The target is a carrier domain-containing protein from Flavobacteriaceae.

Target sequence: MFSFFENKKEKESSSSNEKSSLDIVKELVLRINEDIDTDKIKPEELLENLGLDSIKFMDILLSLEDILGMELEYFIEEIELSEIVRVEDLVNTIDKLKS

Starting nanobody (VHH), numbered sequentially along the chain: QVQLQESGGGLVQAGGSLRLSCAASGSTRYIVVRGWYRQAPGKQRELVAHSDIFGRTDYADSVKGRFTISRDNAKNTVYLQMNSLKPEDTAVYYCNAQVYRGPGNSEDYWGQGTQVTVSS

This is the structural model for those sequences.
Amino acid sequence: MFSFFENKKEKESSSSNEKSSLDIVKELVLRINEDIDTDKIKPEELLENLGLDSIKFMDILLSLEDILGMELEYFIEEIELSEIVRVEDLVNTIDKLKS
Amino acid sequence: QVQLQESGGGLVQAGGSLRLSCAASGSTRYIVVRGWYRQAPGKQRELVAHSDIFGRTDYADSVKGRFTISRDNAKNTVYLQMNSLKPEDTAVYYCNAQVYRGPGNSEDYWGQGTQVTVSS
């Protein structure tokens, strides 16, 4: 009985952790720019090519609050914004903050 | 809560160069755009150059190829290198910062201005 619940809990946690940070980025970008073709949201793509200005980018970071379980003012200090220029940089940032 | 301090203005001969600096202090983490504007007597304030969070730059047509915006993030400082100066570049130059204020919103902060005078 305990081993079944522990196995199910572990699988659900693993399944929950398997949703990729790239998928998270795609969802957030689509929320900001609904008309973007998701096939264009690739790790190597520049964020500026996705119709993001600086304000929209900060809106994406704010939207991460629910995913990370913490407020932007707390995790913004762990981010170097000048290093986040491509989709993969944002993906790696999300992965780092989730750990 | 952002404070901007310009320096580097002055009098220079036509064809000369000047470098303006703008140091930011206070709550600078949410600065998302930095730029330079100028205002000549009797004219409206106009954009000269700005640099966004992605490092994209934009310049007024009248200064393209002569002016360069750059920044030093470690010093929270933005620069305007002004080359091949002309008398029509004479103005008060203002540093600007856009600060993120929540969904879809920003607020502009301004320095006190520094006078640039280009003599013929």

All structures and binding effects described here are computed; none has been measured.

## Variant 1: P103R

The first swap, P103R, replaces a proline in the binder's CDR3 loop that rests against target L62. The prediction puts the variant level with the starting design, which remains the running best.

The arginine gives up L62, and its backbone forms a hydrogen bond to target D59. Elsewhere, binder R56 gains a salt bridge to target E48, while binder R29 leaves target I76. These small gains and losses may cancel.

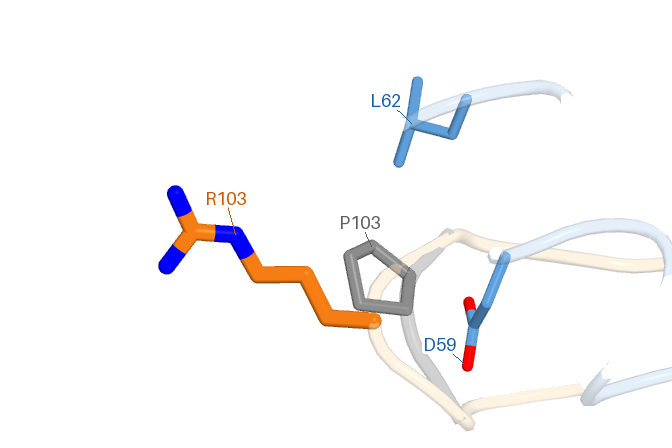
P103R beside target D59 and L62, with the old side chain in gray, the new one in orange and target residues in blue. Only one of the repeated predictions is pictured each time, with dashes for its possible hydrogen bonds; some don't hold up in repeat predictions, and the text doesn't count them.

## Variant 2: Y100V

Binder Y100, in CDR3, lies against target I55, M58 and D59 and hydrogen-bonds to D59. With Y100V, the design is far less likely to bind, by the model, and the swap is dropped.

No reliable placement on the target emerges, so there are no new contacts to examine. Valine is short and has no hydroxyl, and it probably cannot replace a residue that both covers nonpolar surface and pairs with an acid.

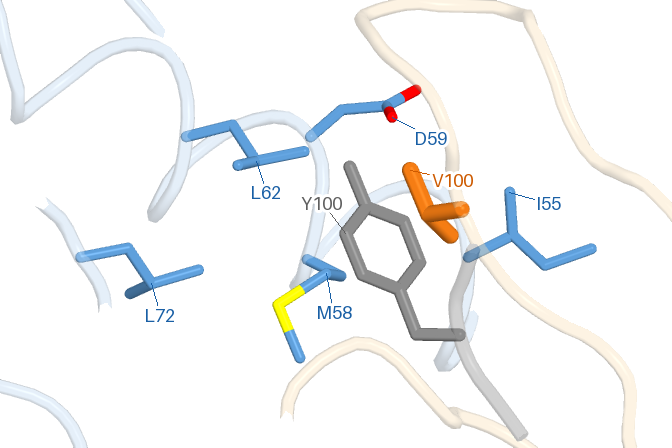
Y100V with target I55, M58, D59, L62 and L72.

## Variant 3: G104I

G104I adds a branched side chain to a CDR3 glycine whose backbone hydrogen-bonds to target D59. The variant comes out behind in the prediction and is set aside.

The isoleucine finds no lasting contact, and the bond to D59 disappears, although the salt bridge from binder R56 to target E48 appears again. Glycine permits backbone angles that other residues resist, so the loop may need it to sit comfortably here.

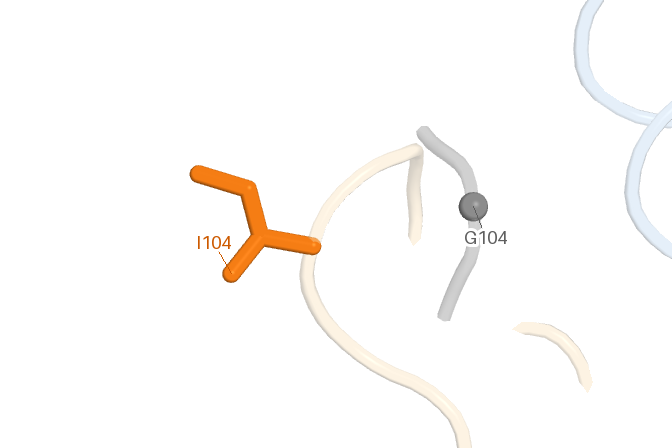
G104I, with the old binder laid onto the new pose and no target residue close enough to be drawn.

## Variant 4: R29K, P103Y and S106P

In CDR1, R29K replaces an arginine that touches target I76, forms a salt bridge with E77 and hydrogen-bonds to the backbone of I79. In CDR3, P103Y and S106P alter residues that touch target L62 and I55, respectively. Together they leave the score essentially unchanged, and none is kept.

Binder K29 retains target I76 and I79 and moves its salt bridge to E80, suggesting that this acidic stretch offers a positive charge a choice of partners. Binder P106 still meets target I55, but Y103 makes no steady contact and G104 loses its bond to target D59. The individual effects cannot be separated.

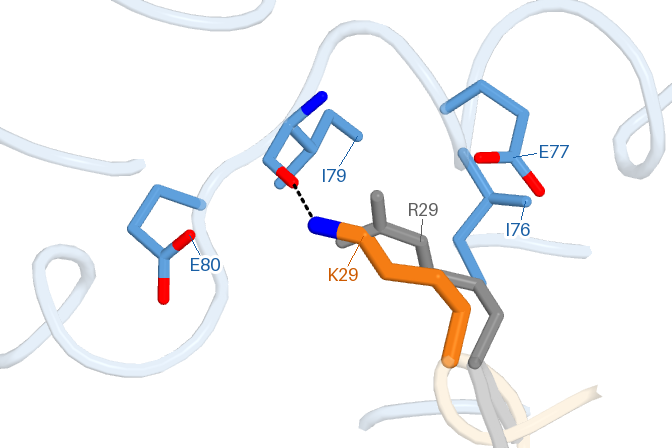
R29K with target I76, E77, I79 and E80.

## Variant 5: P103A

P103A puts a methyl side chain in place of the proline ring that meets target L62. The result is a much poorer predicted binder, so proline stays.

The alanine only grazes target D59. Binder Y100 picks up target L62 and R56 bridges to E48, but binder Y30 loses target L72, and binder F54 and R56 both lose target L52. The interface seems to shift well beyond the swap. Since arginine and tyrosine also give up L62 without a net penalty, the contacts do not explain why alanine costs so much.

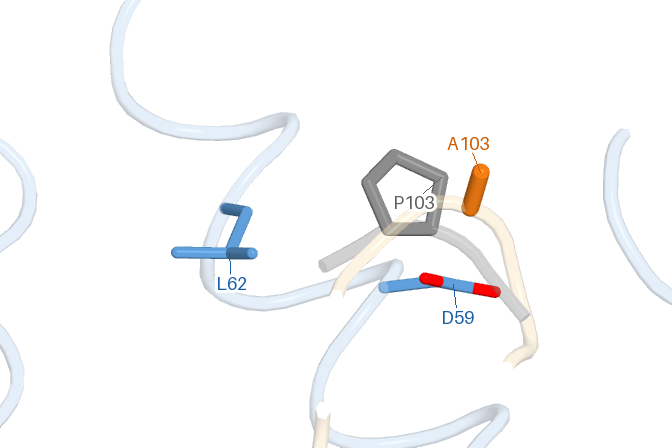
P103A with target D59 and L62.

## Variant 6: G102Y

G102Y places an aromatic ring on a CDR3 glycine that just brushes target D59. By the model, binding is about as likely as before, and the starting design remains the running best.

The tyrosine has no consistent partner, and binder S106 loses target I55. The ring probably lies outside the interface, where its extra surface adds little.

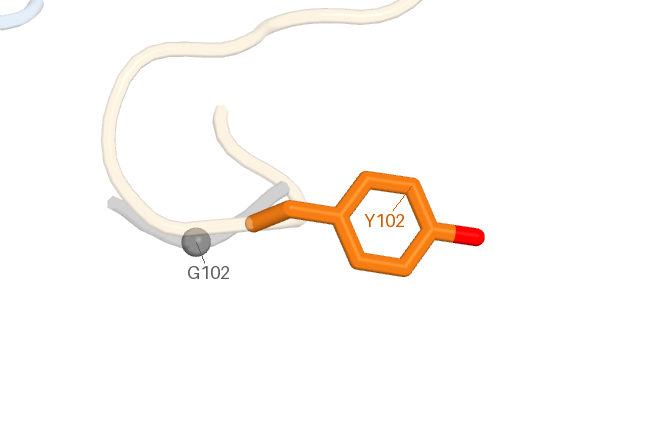
G102Y, with no target residue close enough to be drawn.

## Variant 7: F54E

Binder F54, in CDR2, nestles among target L47, E48, L52, D53 and F57. The swap F54E is inferior by the score and is not carried forward.

The glutamate makes only glancing contact with target L47, L52, F57, I84 and V85. Binder V32 and I53 lose their backbone hydrogen bonds to target S54, although binder R56 gains its bridge to E48. A carboxylate is probably ill suited to a largely nonpolar pocket with acids at its edge.

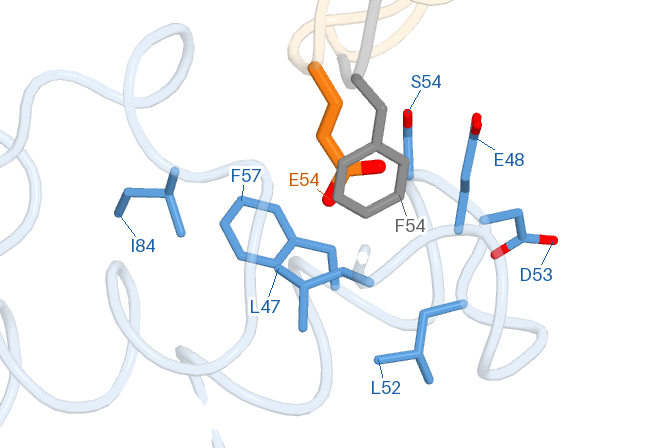
F54E with target L47, E48, L52, D53, S54, F57 and I84.

## Variant 8: Y30R

Y30R exchanges a CDR1 ring that sits against target M58, L72 and I76 for a long, positively charged side chain. The variant falls far behind in the prediction and is discarded.

The model cannot settle on a bound arrangement. Although the target is rich in acids, this patch is hydrophobic, and arginine likely loses the ring's close fit while bringing a charge that is costly to bury.

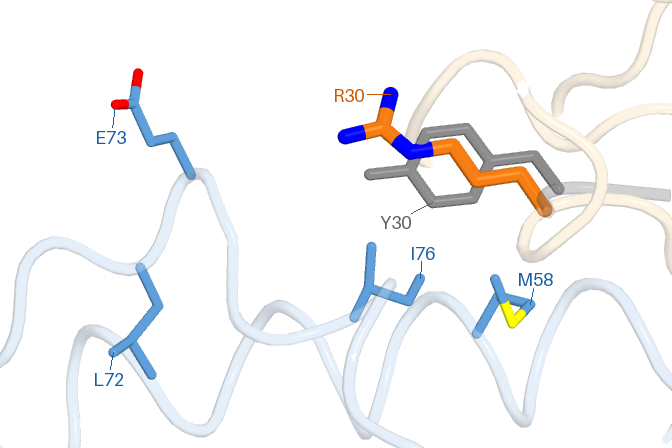
Y30R with target M58, L72, E73 and I76.

## Variant 9: Y30F

Y30F removes the hydroxyl from the same tyrosine, which contacts target M58, L72 and I76. This variant is a better predicted binder and becomes the running best.

The phenylalanine keeps those partners and adds target E73, while binder S106 slips away from target I55. The ring appears to be what this patch needs, and it may settle a little more easily without a polar tip.

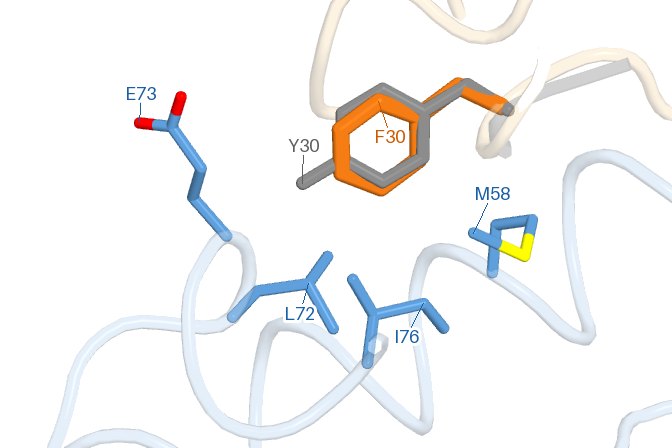
Y30F with target M58, L72, E73 and I76.

## Variant 10: I53T

On the design carrying F30, I53T changes a CDR2 residue that touches target S54, F57 and L81 and bonds to S54 through its backbone. The prediction shows no real difference, so isoleucine is retained.

Threonine keeps the backbone bond and the contact with F57, adds a hydrogen bond to S54 and loses L81. Binder N73 gains a bond to target S82, while binder R56 loses one to the backbone of target E48. New polar contacts plausibly offset the lost nonpolar surface.

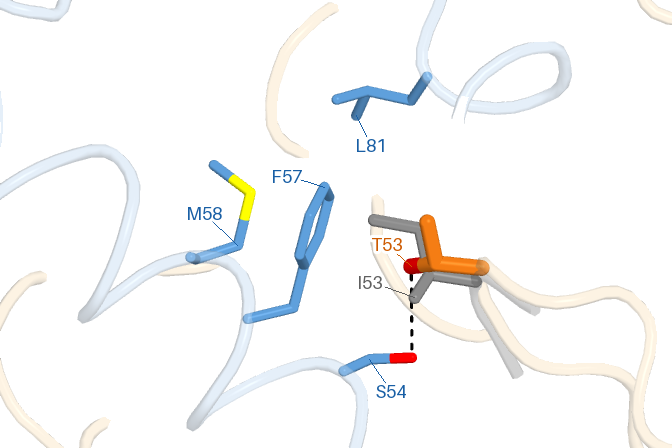
I53T with target S54, F57, M58 and L81.

## Variant 11: V32I, F54Y and R56K

V32I enlarges a CDR1 residue that touches target S54 and M58 and bonds to S54 through its backbone. F54Y adds a hydroxyl to the ring lying against target L47, E48, L52 and F57. R56K replaces a CDR2 arginine that touches target E48 and bonds to the backbones of E48 and L52. The combination is superior by the score, and all three swaps join F30 in the running best.

Binder I32 loses the backbone bond but extends to target I55. Binder Y54 stays against target L47, E48 and F57, reaches V85 and hydrogen-bonds to the backbone of L52, while binder K56 only skims E48. Binder S106 regains target I55, binder I53 loses target L81, and binder D52 now sits near the like charge of target E48. Broader nonpolar contact and the tyrosine's bond may outweigh the losses, but no single swap can be credited.

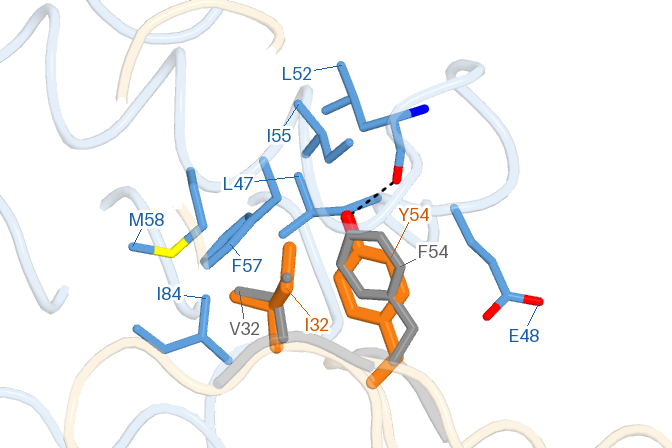
F54Y and V32I with target L47, E48, L52, I55, F57, M58 and I84.

## Variant 12: R29N, K56N and Y100T

R29N removes an arginine that now forms salt bridges with target E73 and E77, and K56N replaces the lysine at the fringe of target E48. Y100T shortens the residue that covers target I55 and M58 and bonds to D59. By the model, this variant is much less likely to bind, and the running best stands.

Its position on the target is too uncertain to give contacts. Losing Y100 could be enough, as Y100V suggests, though removing positive charges near target acids may add to the cost.

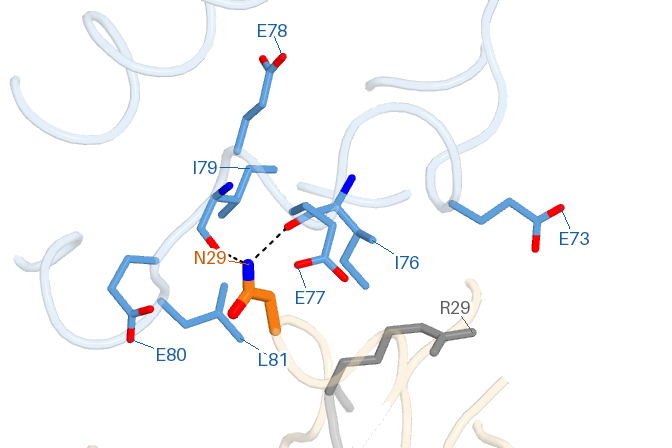
R29N with target E73, I76, E77, E78, I79, E80 and L81.

## Variant 13: Y54R

Binder Y54 contacts target L47, E48, F57 and V85 and bonds to the backbone of L52. Y54R yields a poorer predicted binder, so the tyrosine stays.

Arginine keeps all those partners except E48 and adds a bond to the backbone of target I84. Binder I53 regains target L81 and binder D52 escapes target E48, but binder Y100 and S106 both lose target I55. Taken with F54E, this suggests that the pocket prefers a flat ring to a flexible side chain of either charge.

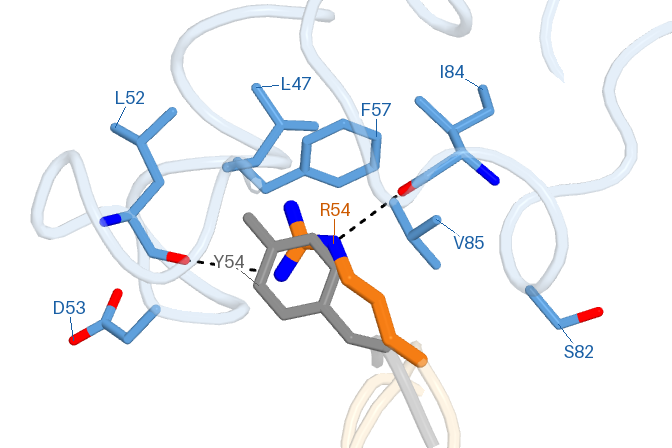
Y54R with target L47, L52, D53, F57, S82, I84 and V85.

## Variant 14: F30Y

F30Y restores the hydroxyl to the ring that touches target M58, L72, E73 and I76. The variant comes out even with the running best in the prediction, and F30 is kept.

The tyrosine loses E73, while binder R29 makes closer contact with target E77. Phenylalanine's earlier advantage does not recur in this background, so it may depend on the surrounding residues. The firmer lesson is that an aromatic ring suits the site.

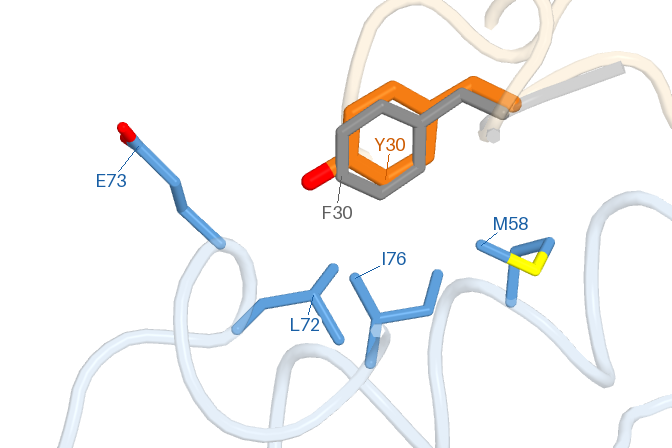
F30Y with target M58, L72, E73 and I76.

## Variant 15: Y54L, Q98R and Y100L

Y54L replaces the tyrosine among target L47, E48, F57 and V85, and Y100L replaces the one over target I55, M58 and D59. Q98R changes a CDR3 residue with no regular target contact. The variant is greatly inferior by the score, and none of its swaps is adopted.

The model finds no dependable complex. Leucine preserves hydrophobic character but lacks tyrosine's flat face and hydroxyl, which probably matters at one or both sites. The part played by Q98R is unknown.

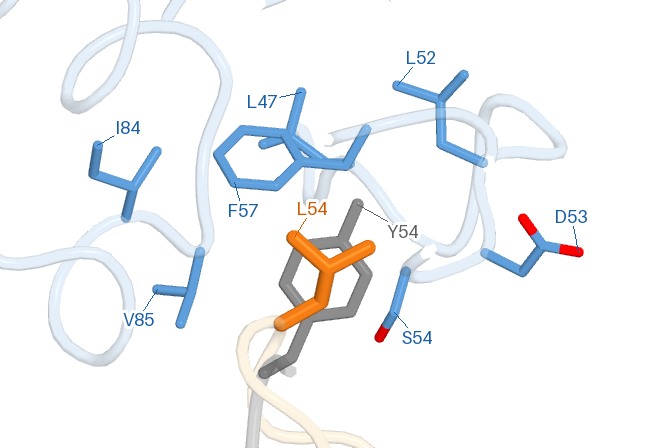
Y54L with target L47, L52, D53, S54, F57, I84 and V85.

## Variant 16: G102L, G104K and N105S

All three swaps lie in CDR3. G102L and N105S alter residues that lightly touch target D59 and I55, respectively, and G104K replaces the glycine whose backbone bonds to D59. The variant trails the running best in the prediction and is not kept.

Binder L102 reaches target L62, K104 preserves the backbone bond, and S105 remains at the edge of target I55, but binder Y100 loses I55. Replacing both glycines may reshape the loop. That would fit G104I, although the cause is not isolated here.

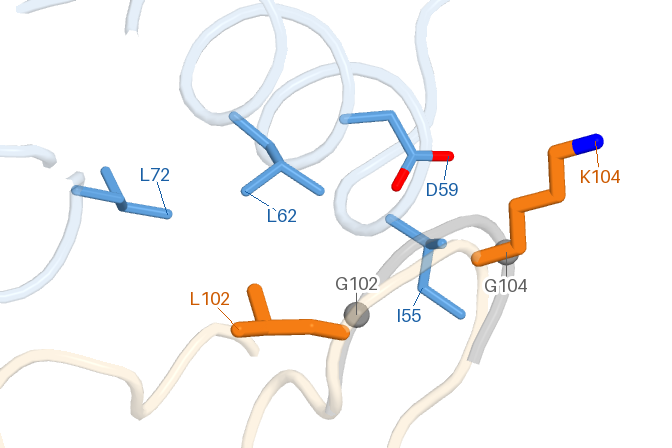
G104K and G102L with target I55, D59, L62 and L72.

## The final design

The best design overall is variant 11, which carries Y30F, V32I, F54Y and R56K. It is a better predicted binder than the starting nanobody, and its interface is modelled with confidence.

Final sequence: QVQLQESGGGLVQAGGSLRLSCAASGSTRFIIVRGWYRQAPGKQRELVAHSDIYGKTDYADSVKGRFTISRDNAKNTVYLQMNSLKPEDTAVYYCNAQVYRGPGNSEDYWGQGTQVTVSS

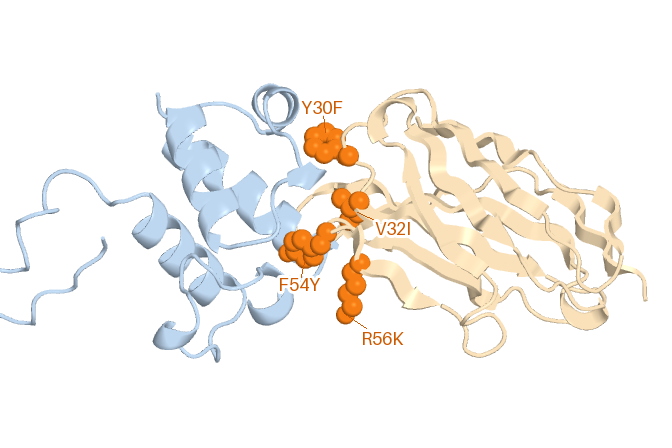
The whole final complex, with the target in pale blue, the binder in pale orange and the side chains that differ from the start as orange spheres.

The predictions favor aromatic residues at binder positions 30, 54 and 100. Position 30 takes phenylalanine or tyrosine against target M58, L72 and I76. Position 54 suits a ring beside target L47 and F57, with tyrosine also able to bond to the backbone of L52. Position 100 favors tyrosine, which covers target I55 and M58 while bonding to D59.

Around these anchors, the modelled interface accommodates valine or isoleucine at binder position 32, isoleucine or threonine at 53, and a positive charge at 29 facing the target's acids. In CDR3, keeping G104 and P103 is the safest course, although arginine is tolerated at 103. The predictions argue against charged residues at 30 or 54, smaller non-aromatic residues at 100, alanine at 103 and bulk at 104.